Target, HPr domain-containing protein from Bacillus taeanensis: MVYPKFKEEIKMKLEKHFVISEGFYTNRVFDFITLSKSVTSTITFYKDNMKANGKDMVRMMSLFLIVKKGDLISITAEGPNADAVLEEIITL
Starting nanobody, numbered straight along the chain: EVQLVESGGGLVQAGESLRLSCAASGSISDDNTIGWYRQPPGKQREGVAAIFKDGDTWYAESVKGRFAISKANAKNTVYLQMNSLRPEDTAVYYCKVRHELTRYWGQGTQVTVSS

Computed backbone of the complex, before any changes:
Amino acid sequence: MVYPKFKEEIKMKLEKHFVISEGFYTNRVFDFITLSKSVTSTITFYKDNMKANGKDMVRMMSLFLIVKKGDLISITAEGPNADAVLEEIITL
Amino acid sequence: EVQLVESGGGLVQAGESLRLSCAASGSISDDNTIGWYRQPPGKQREGVAAIFKDGDTWYAESVKGRFAISKANAKNTVYLQMNSLRPEDTAVYYCKVRHELTRYWGQGTQVTVSS
Repeated sequence: MVYPKFKEEIKMKLEKHFVISEGFYTNRVFDFITLSKSVTSTITFYKDNMKANGKDMVRMMSLFLIVKKGDLISITAEGPNADAVLEEIITL
Repeated sequence: EVQLVESGGGLVQAGESLRLSCAASGSISDDNTIGWYRQPPGKQREGVAAIFKDGDTWYAESVKGRFAISKANAKNTVYLQMNSLRPEDTAVYYCKVRHELTRYWGQGTQVTVSS
């Protein structure tokens, strides 16, 4: 039997889905990376079968290089203030 | 509340250098992400360079090798050294400071590069 985990359930993981629109341009990827590196929450971006940790500049640039209007992007935030982090992303 | 004031812009000829400064009214520390953006005439604002909280730097491809971002925490000042300037570098340059979910912008300084 595995020893019960010491860590409690204080971490939150939230997810939001976005369809890429005219106002969601690739020049915003710099702002996504900047936010991801500024907060303690872990932000992960998904497109199709690809994913990128928001702090990983290389993977983030690669993922958003192929983003086009109409694409679906999923974003997860895990940690303190995950809902506020996701709200900030949509205002970028 | 942090206030940011950019300076060092002006009119220069292509190939020349400028150093932009961004003075902050509050303390700048390693807990801040600091960046420079620019808005060329008639275009959307774009990122130019940043120093992230973890000390990593980033540069837009169009400025790599020509621009260098730095900071002097003791002076609450961020710098952008711009070498080998080109007409397409003409823009209003803005300083931005981010701490967690809070962000501050400067008023901007004009840089004009003539051929």

Every structure and every binding outcome below is a computed prediction; nothing here was measured in a laboratory.

## T33→L with D56→Y

Problem: Rank this variant against the best design so far, which is the starting nanobody. T33, in the first binding loop (CDR1), rests on the target's T34 and hydrogen-bonds to its S38. D56, in CDR2, forms a salt bridge with the target's K37. Which binds the target more strongly?

Solution: The reference, by a wide predicted margin, so it stays the best design so far. The model finds no reliable placement for the variant, so no new contacts can be read. A likely reason is lost polarity: leucine cannot hydrogen-bond through its side chain, and tyrosine lacks the negative charge that paired with K37. The two changes came together, so their shares are unknown.

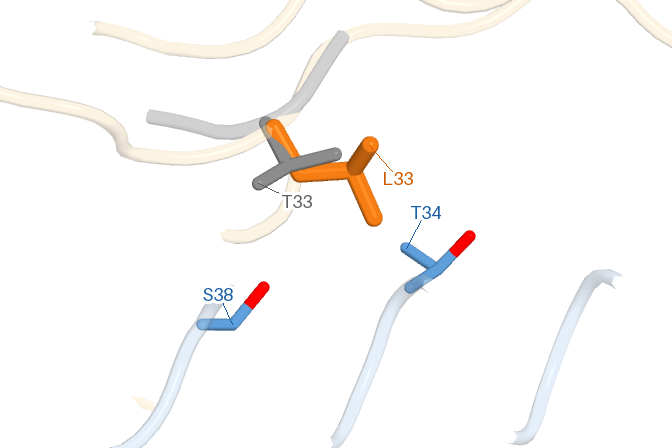
Close-up of T33→L laid onto the earlier design's pose, with the old side chain gray, the new one orange and the target's T34 and S38 blue. Only one of the repeated predictions is pictured each time, with dashes for its possible hydrogen bonds; the description keeps to bonds found in a majority of the models.

## F52→L with L101→M

Problem: Suppose both changes were introduced into the binder. F52, in CDR2, lies against the target's F30, I33, T34, K37 and M57. L101, in CDR3, covers V39, A84, V85 and E88. What would happen to binding?

Solution: It would probably weaken, and greatly, according to the prediction. The best design so far is unchanged. The variant's binding pose is too uncertain to show what L52 or M101 would touch. Both replacements are still greasy, so lost hydrophobicity alone is a poor explanation; losing the flat aromatic ring at 52 may matter, but the pair does not isolate it.

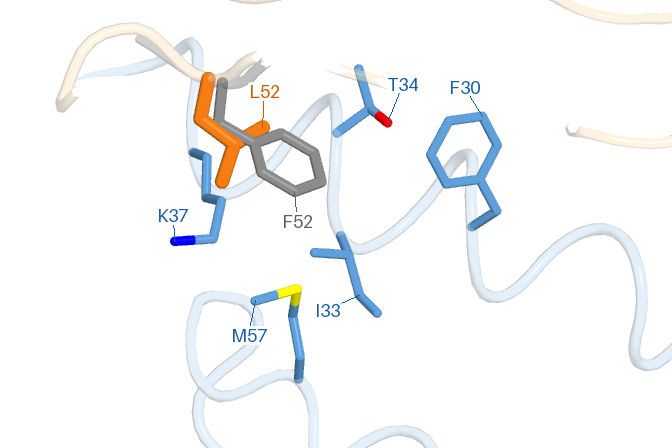
Close-up of F52→L laid onto the earlier design's pose, with the target's F30, I33, T34, K37 and M57.

## F52→W with R103→Y

Problem: I'm worried that these changes might wreck binding. F52 is the CDR2 ring lying against F30, I33, T34, K37 and M57 of the target. R103, in CDR3, makes a salt bridge with the target's E88. Should I be?

Solution: Yes, binding is predicted to worsen severely, and the starting nanobody remains the best design so far. Again the model cannot settle on an interface. Tryptophan keeps an aromatic ring but is bulkier, while tyrosine gives up the positive charge facing E88. Either could plausibly hurt; the result cannot say which does.

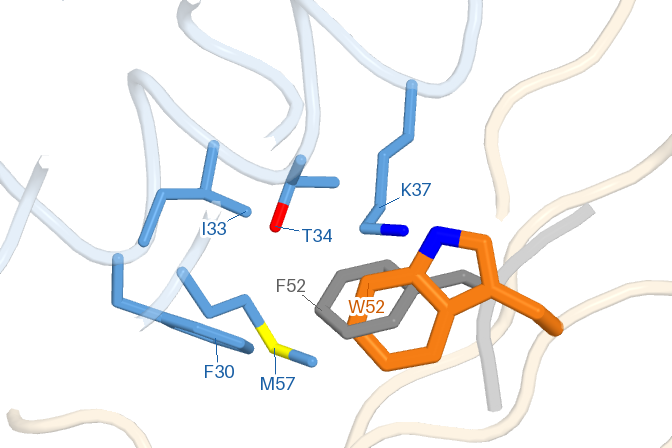
Close-up of F52→W laid onto the earlier design's pose, with the target's F30, I33, T34, K37 and M57.

## F52→L with R98→M

Problem: Classify this variant as affinity-enhancing, affinity-reducing or neutral toward the target. The F52→L change returns with a new partner. R98, in CDR3, lies along the target's T34, L35 and S38 and forms a salt bridge with E88.

Solution: Affinity-reducing, strongly so by prediction, and the best design so far stands. No dependable contacts emerge for L52 or M98. Methionine is long enough to cover a surface but carries no charge, so it cannot replace the salt bridge to E88. That is a reasonable inference for part of the loss, though F52→L may contribute too.

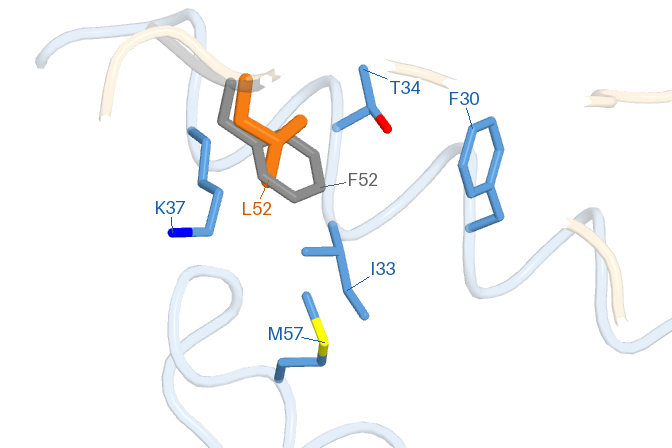
Close-up of F52→L, with the target's F30, I33, T34, K37 and M57.

## K53→R with R103→S

Problem: Tell me plainly whether this variant helps or harms the binder's binding. K53, in CDR2, has only a loose brush with the target's K37 and S38. R103, in CDR3, holds E88 through a salt bridge.

Solution: Harms, and the predicted drop is large. The best design so far does not change. The variant's interface is unresolved, so any new contacts are unknown. K53→R preserves positive charge at a lightly used position, whereas serine at 103 is short and neutral and cannot form a salt bridge. That makes R103→S the likelier culprit, but it was not tried alone.

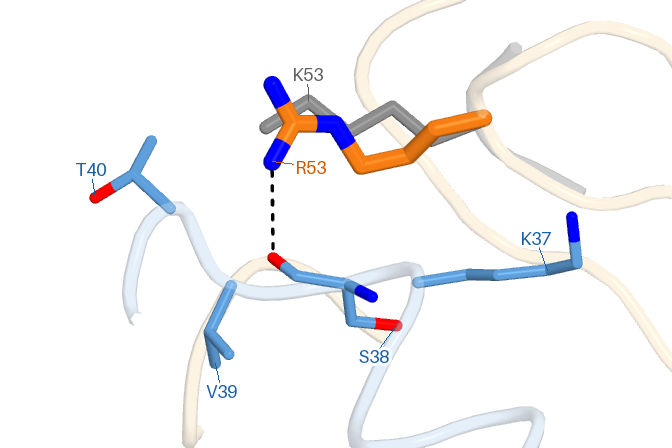
Close-up of K53→R, with the target's K37, S38, V39 and T40.

## T33→R with F52→L

Problem: Does this variant strengthen how the binder holds onto the target? In CDR1, T33 is a small polar residue touching T34 and hydrogen-bonding to S38. In CDR2, F52 spreads over F30, I33, T34, K37 and M57.

Solution: No, binding gets much weaker in the prediction, and the best design so far is kept. The model offers no trustworthy position for R33 or L52. Arginine puts a long, positively charged side chain where a small neutral one sat, which may fit poorly. F52→L is present again, however, so the loss cannot be pinned on arginine.

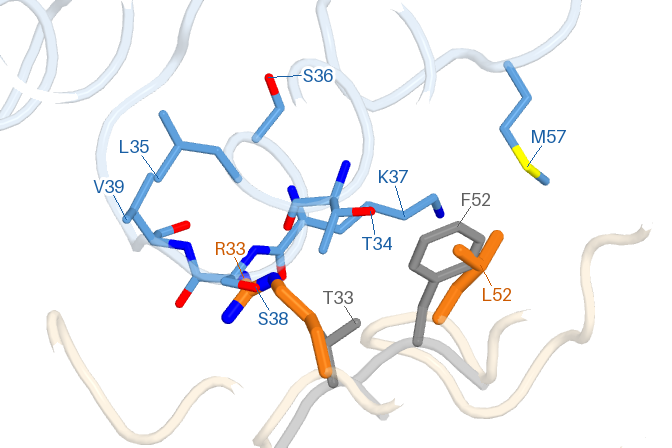
Close-up of T33→R and F52→L laid onto the earlier design's pose, with target residues including T34, K37, S38 and M57.

## R98→Y with E100→Q

Problem: Rank this variant against the best design so far. Both positions are in CDR3. R98 touches T34, L35 and S38 and forms a salt bridge with E88; E100 sits only lightly near L35, S38, V39 and T40. Which binds the target more strongly?

Solution: The reference is predicted to bind far more strongly, so it remains the best design so far. The new contacts cannot be assigned with confidence. Tyrosine is large enough to cover nearby residues but has no positive charge for E88, a plausible cause of trouble. Glutamine also removes a charge, and its effect is not separated here.

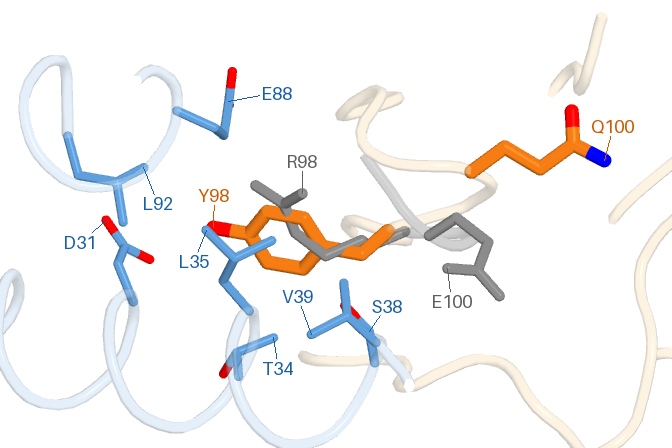
Close-up of R98→Y and E100→Q, with target residues including T34, L35, S38, V39 and E88.

## D54→E with R103→K

Problem: Suppose these changes were introduced into the binder. D54, in CDR2, makes a salt bridge with the target's K37; R103, in CDR3, makes one with E88. What would happen to binding?

Solution: It would likely improve, by a plain predicted step, and this variant becomes the best design so far. E54 still pairs with K37, and K103 still pairs with E88. Both changes preserve charge, which fits the interface surviving. The contacts do not explain the gain itself: nothing new appears, and F52 even loses its contact with F30.

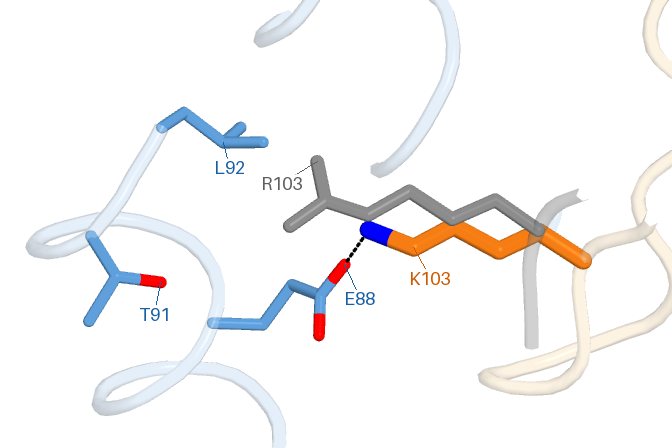
Close-up of R103→K, with the target's E88, T91 and L92.

## T33→F with L101→S

Problem: I'm worried that these changes might wreck binding. T33 rests on T34 and hydrogen-bonds to S38 from CDR1. L101, in CDR3, lies against V39, A84 and V85. Should I be?

Solution: Yes, a large loss is predicted, and the best design so far still carries E54 and K103. The variant yields no settled interface. Phenylalanine swaps a small polar group for a bulky ring, while serine removes most of the greasy surface that met V39, A84 and V85. Both are plausible sources of harm, and neither is isolated.

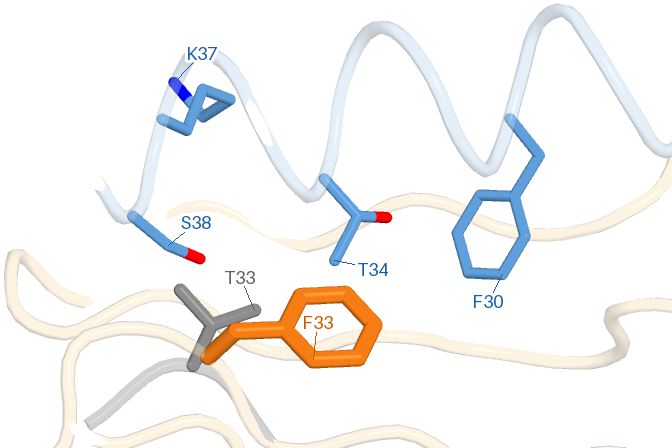
Close-up of T33→F laid onto the earlier design's pose, with the target's F30, T34, K37 and S38.

## F52→T with D56→Q

Problem: Classify this variant as affinity-enhancing, affinity-reducing or neutral toward the target. Both positions are in CDR2. F52 now covers T34, K37 and M57, and D56 has a salt bridge with K37.

Solution: Affinity-reducing, with a large predicted effect; the best design so far is unchanged. No clear picture of T52 or Q56 on the target emerges. Threonine is much smaller than phenylalanine and has no ring, and glutamine is neutral, so it cannot keep the salt bridge. The loss probably reflects one or both of these.

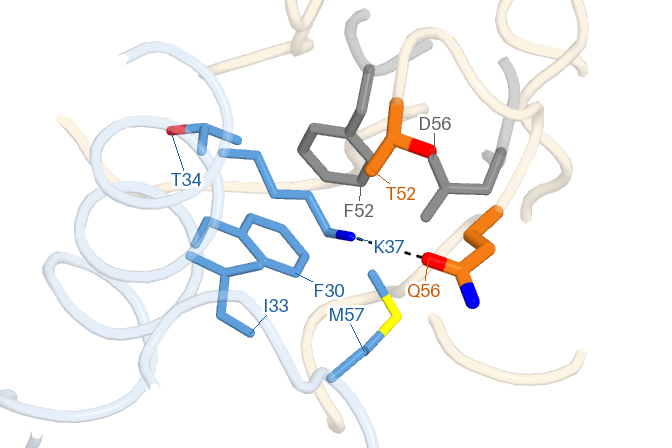
Close-up of F52→T and D56→Q, with the target's F30, I33, T34, K37 and M57.

## T33→E with W58→L

Problem: Tell me plainly whether this variant helps or harms the binder's binding. T33, in CDR1, touches T34 and hydrogen-bonds to S38. W58, in CDR2, lies on the target's F30, M57 and M61.

Solution: Helps, and the predicted gain is large. This variant becomes the best design so far. E33 keeps T34 but loses the hydrogen bond to S38. L58 keeps F30 and M57, gains I33 and gives up M61. Leucine's smaller greasy side chain may suit this hydrophobic patch better, though the pair cannot prove it. Nearby, the binder's N32 reaches S38, and G47's backbone hydrogen-bonds to N27 in place of R45's. F52 loses M57.

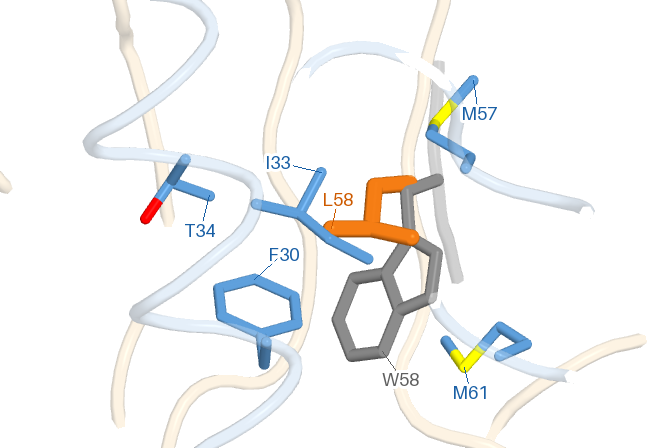
Close-up of W58→L, with the target's F30, I33, T34, M57 and M61.

## A50→P with L58→V

Problem: Does this variant strengthen how the binder holds onto the target? Both positions are in CDR2. A50 sits lightly near F30 and T34, while L58 lies against F30, I33 and M57.

Solution: No, binding is predicted to become much weaker, so the best design so far keeps A50 and L58. Here the contacts can be read. P50 rests on F30, but V58 reaches only F30 and M57, losing I33, as might be expected of a shorter side chain. N32 also loses S38, Y37 loses F30, and G47 loses its hydrogen bond to N27. F52 regains I33 and M57, so the contact changes only partly explain so large a drop.

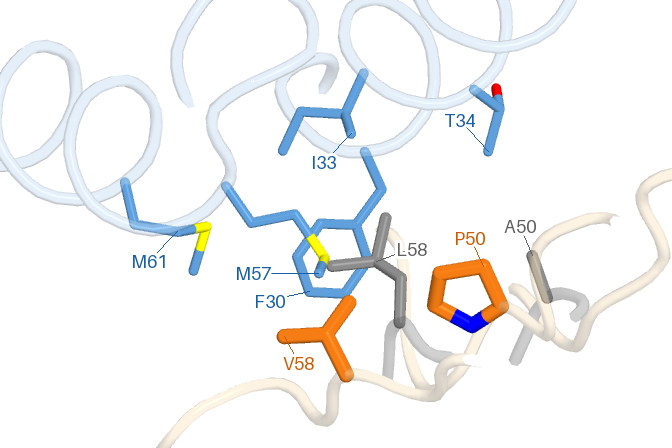
Close-up of A50→P and L58→V, with the target's F30, I33, T34, M57 and M61.

## E100→Q with T102→P

Problem: Rank this variant against the best design so far. In CDR3, E100 now touches V39, shares a backbone-to-backbone hydrogen bond with S38, and uses its side chain to hydrogen-bond to T40, including T40's backbone. T102 has no steady target contact. Which binds the target more strongly?

Solution: The reference, by a large predicted margin, and it stays in place. The variant's contacts remain unresolved. Glutamine can still hydrogen-bond but lacks glutamate's charge; proline can stiffen or redirect a loop even where it touches nothing. The loss could come from either change.

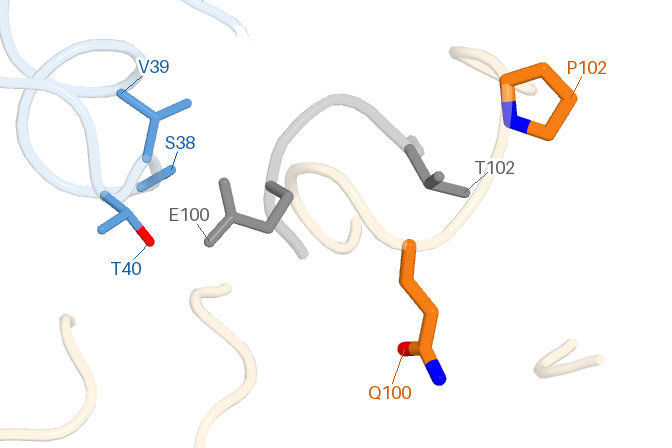
Close-up of E100→Q and T102→P laid onto the earlier design's pose, with the target's S38, V39 and T40.

## R98→Y with E100→P

Problem: Suppose these CDR3 changes were introduced into the binder. R98 lies on S38 and forms a salt bridge with E88. E100 touches V39 and hydrogen-bonds to S38 and T40. What would happen to binding?

Solution: It would probably weaken, and the predicted loss is large. The best design so far holds. No reliable new contacts can be given. Tyrosine cannot supply the charge that met E88, and proline's side chain cannot make glutamate's hydrogen bonds to T40. Both losses are plausible causes, still tangled together.

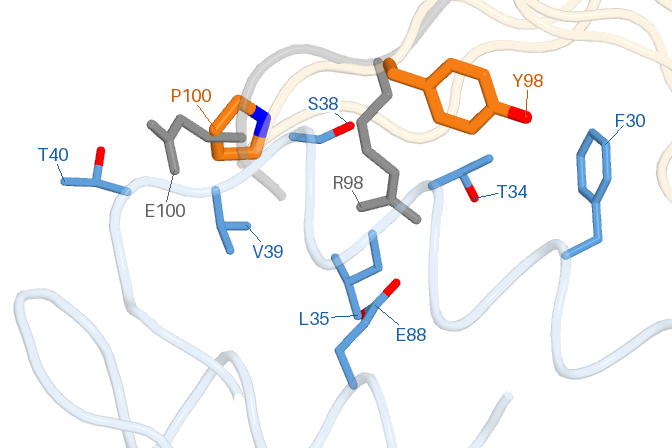
Close-up of R98→Y and E100→P laid onto the earlier design's pose, with target residues including S38, V39, T40 and E88.

## E33→V with L101→M

Problem: I'm worried that these changes might wreck binding. E33, in CDR1, touches only T34. L101, in CDR3, lies against A84, V85 and E88. Should I be?

Solution: No, the variant is predicted to bind better, by a plain step, and becomes the best design so far. V33 now rests on S38 instead of T34, while M101 keeps A84, reaches N81, and leaves V85 and E88. N32 loses S38. Removing a charge that had no partner on the target may help, but the contact count offers no clear explanation, and the changes were not separated.

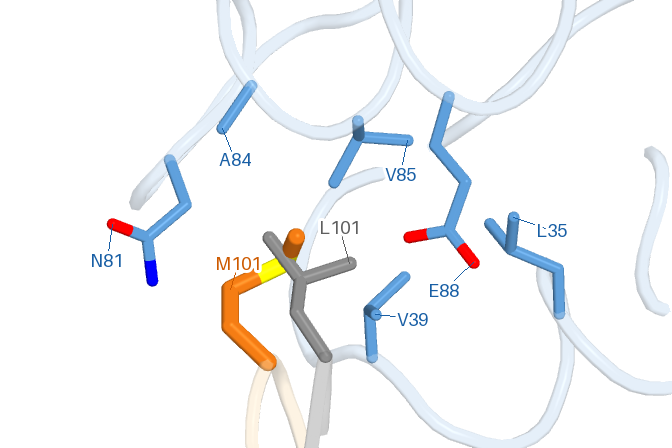
Close-up of L101→M, with the target's L35, V39, N81, A84, V85 and E88.

## V33→P with L58→E

Problem: Classify this variant as affinity-enhancing, affinity-reducing or neutral toward the target. V33, in CDR1, rests on S38. L58, in CDR2, lies against F30, I33 and M57.

Solution: Affinity-reducing, strongly so by prediction, and the best design so far keeps V33 and L58. The model gives no firm interface for the variant. Glutamate would place a negative charge against a greasy patch, a likely source of harm, though proline at 33 may also contribute.

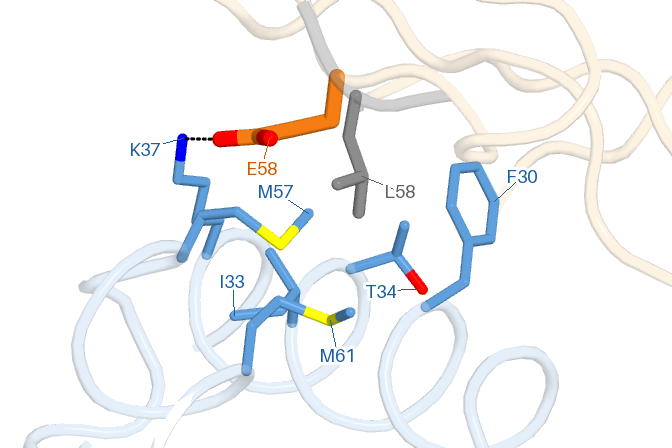
Close-up of L58→E, with target residues including F30, I33, K37, M57 and M61.

## The final design

The overall best is the variant with V33 and M101, which also carries E54, L58 and K103. It is predicted to bind far more strongly than the starting nanobody.

Final nanobody: EVQLVESGGGLVQAGESLRLSCAASGSISDDNVIGWYRQPPGKQREGVAAIFKEGDTLYAESVKGRFAISKANAKNTVYLQMNSLRPEDTAVYYCKVRHEMTKYWGQGTQVTVSS

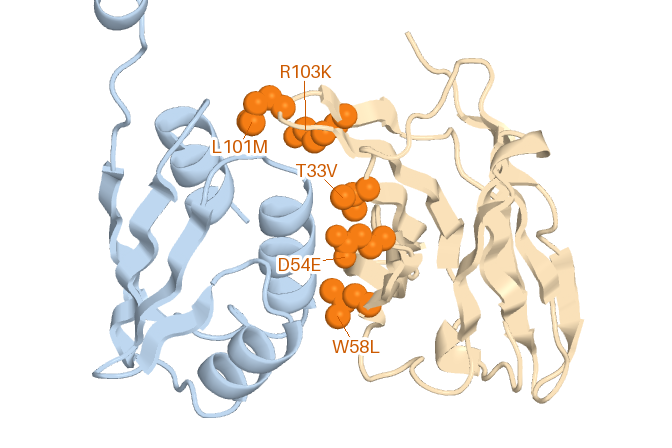
The whole final complex, with the target pale blue, the binder pale orange and the side chains that differ from the start as orange spheres.

## What this target wants from a binder

The predictions favor a greasy CDR2 side chain of leucine's size at 58, facing the target's F30, I33 and M57. Variants with valine or glutamate there fare much worse, though each had a partner change. At 52, phenylalanine is the choice to keep: leucine, tryptophan and threonine all appear in failed pairs.

Charge matters around this patch. The predictions favor positive side chains at 98 and 103 facing E88, and a negative one at 56 facing K37. E54 is carried in the final design, but its salt bridge is no longer among the main contacts. E100 is worth keeping for its hydrogen bonds to T40.

Position 33 is more tolerant: threonine, glutamate and valine all occur in successful designs, while leucine, arginine, phenylalanine and proline appear only in failed pairs. At 101, methionine works in the final design, although it also appeared in a failed pair with F52→L; serine there is riskier.

Avoid neutral replacements at the salt-bridging positions, charge against the greasy patch, and untested prolines in the loops. Because every variant combined two changes, these are leanings to test one at a time, not settled rules.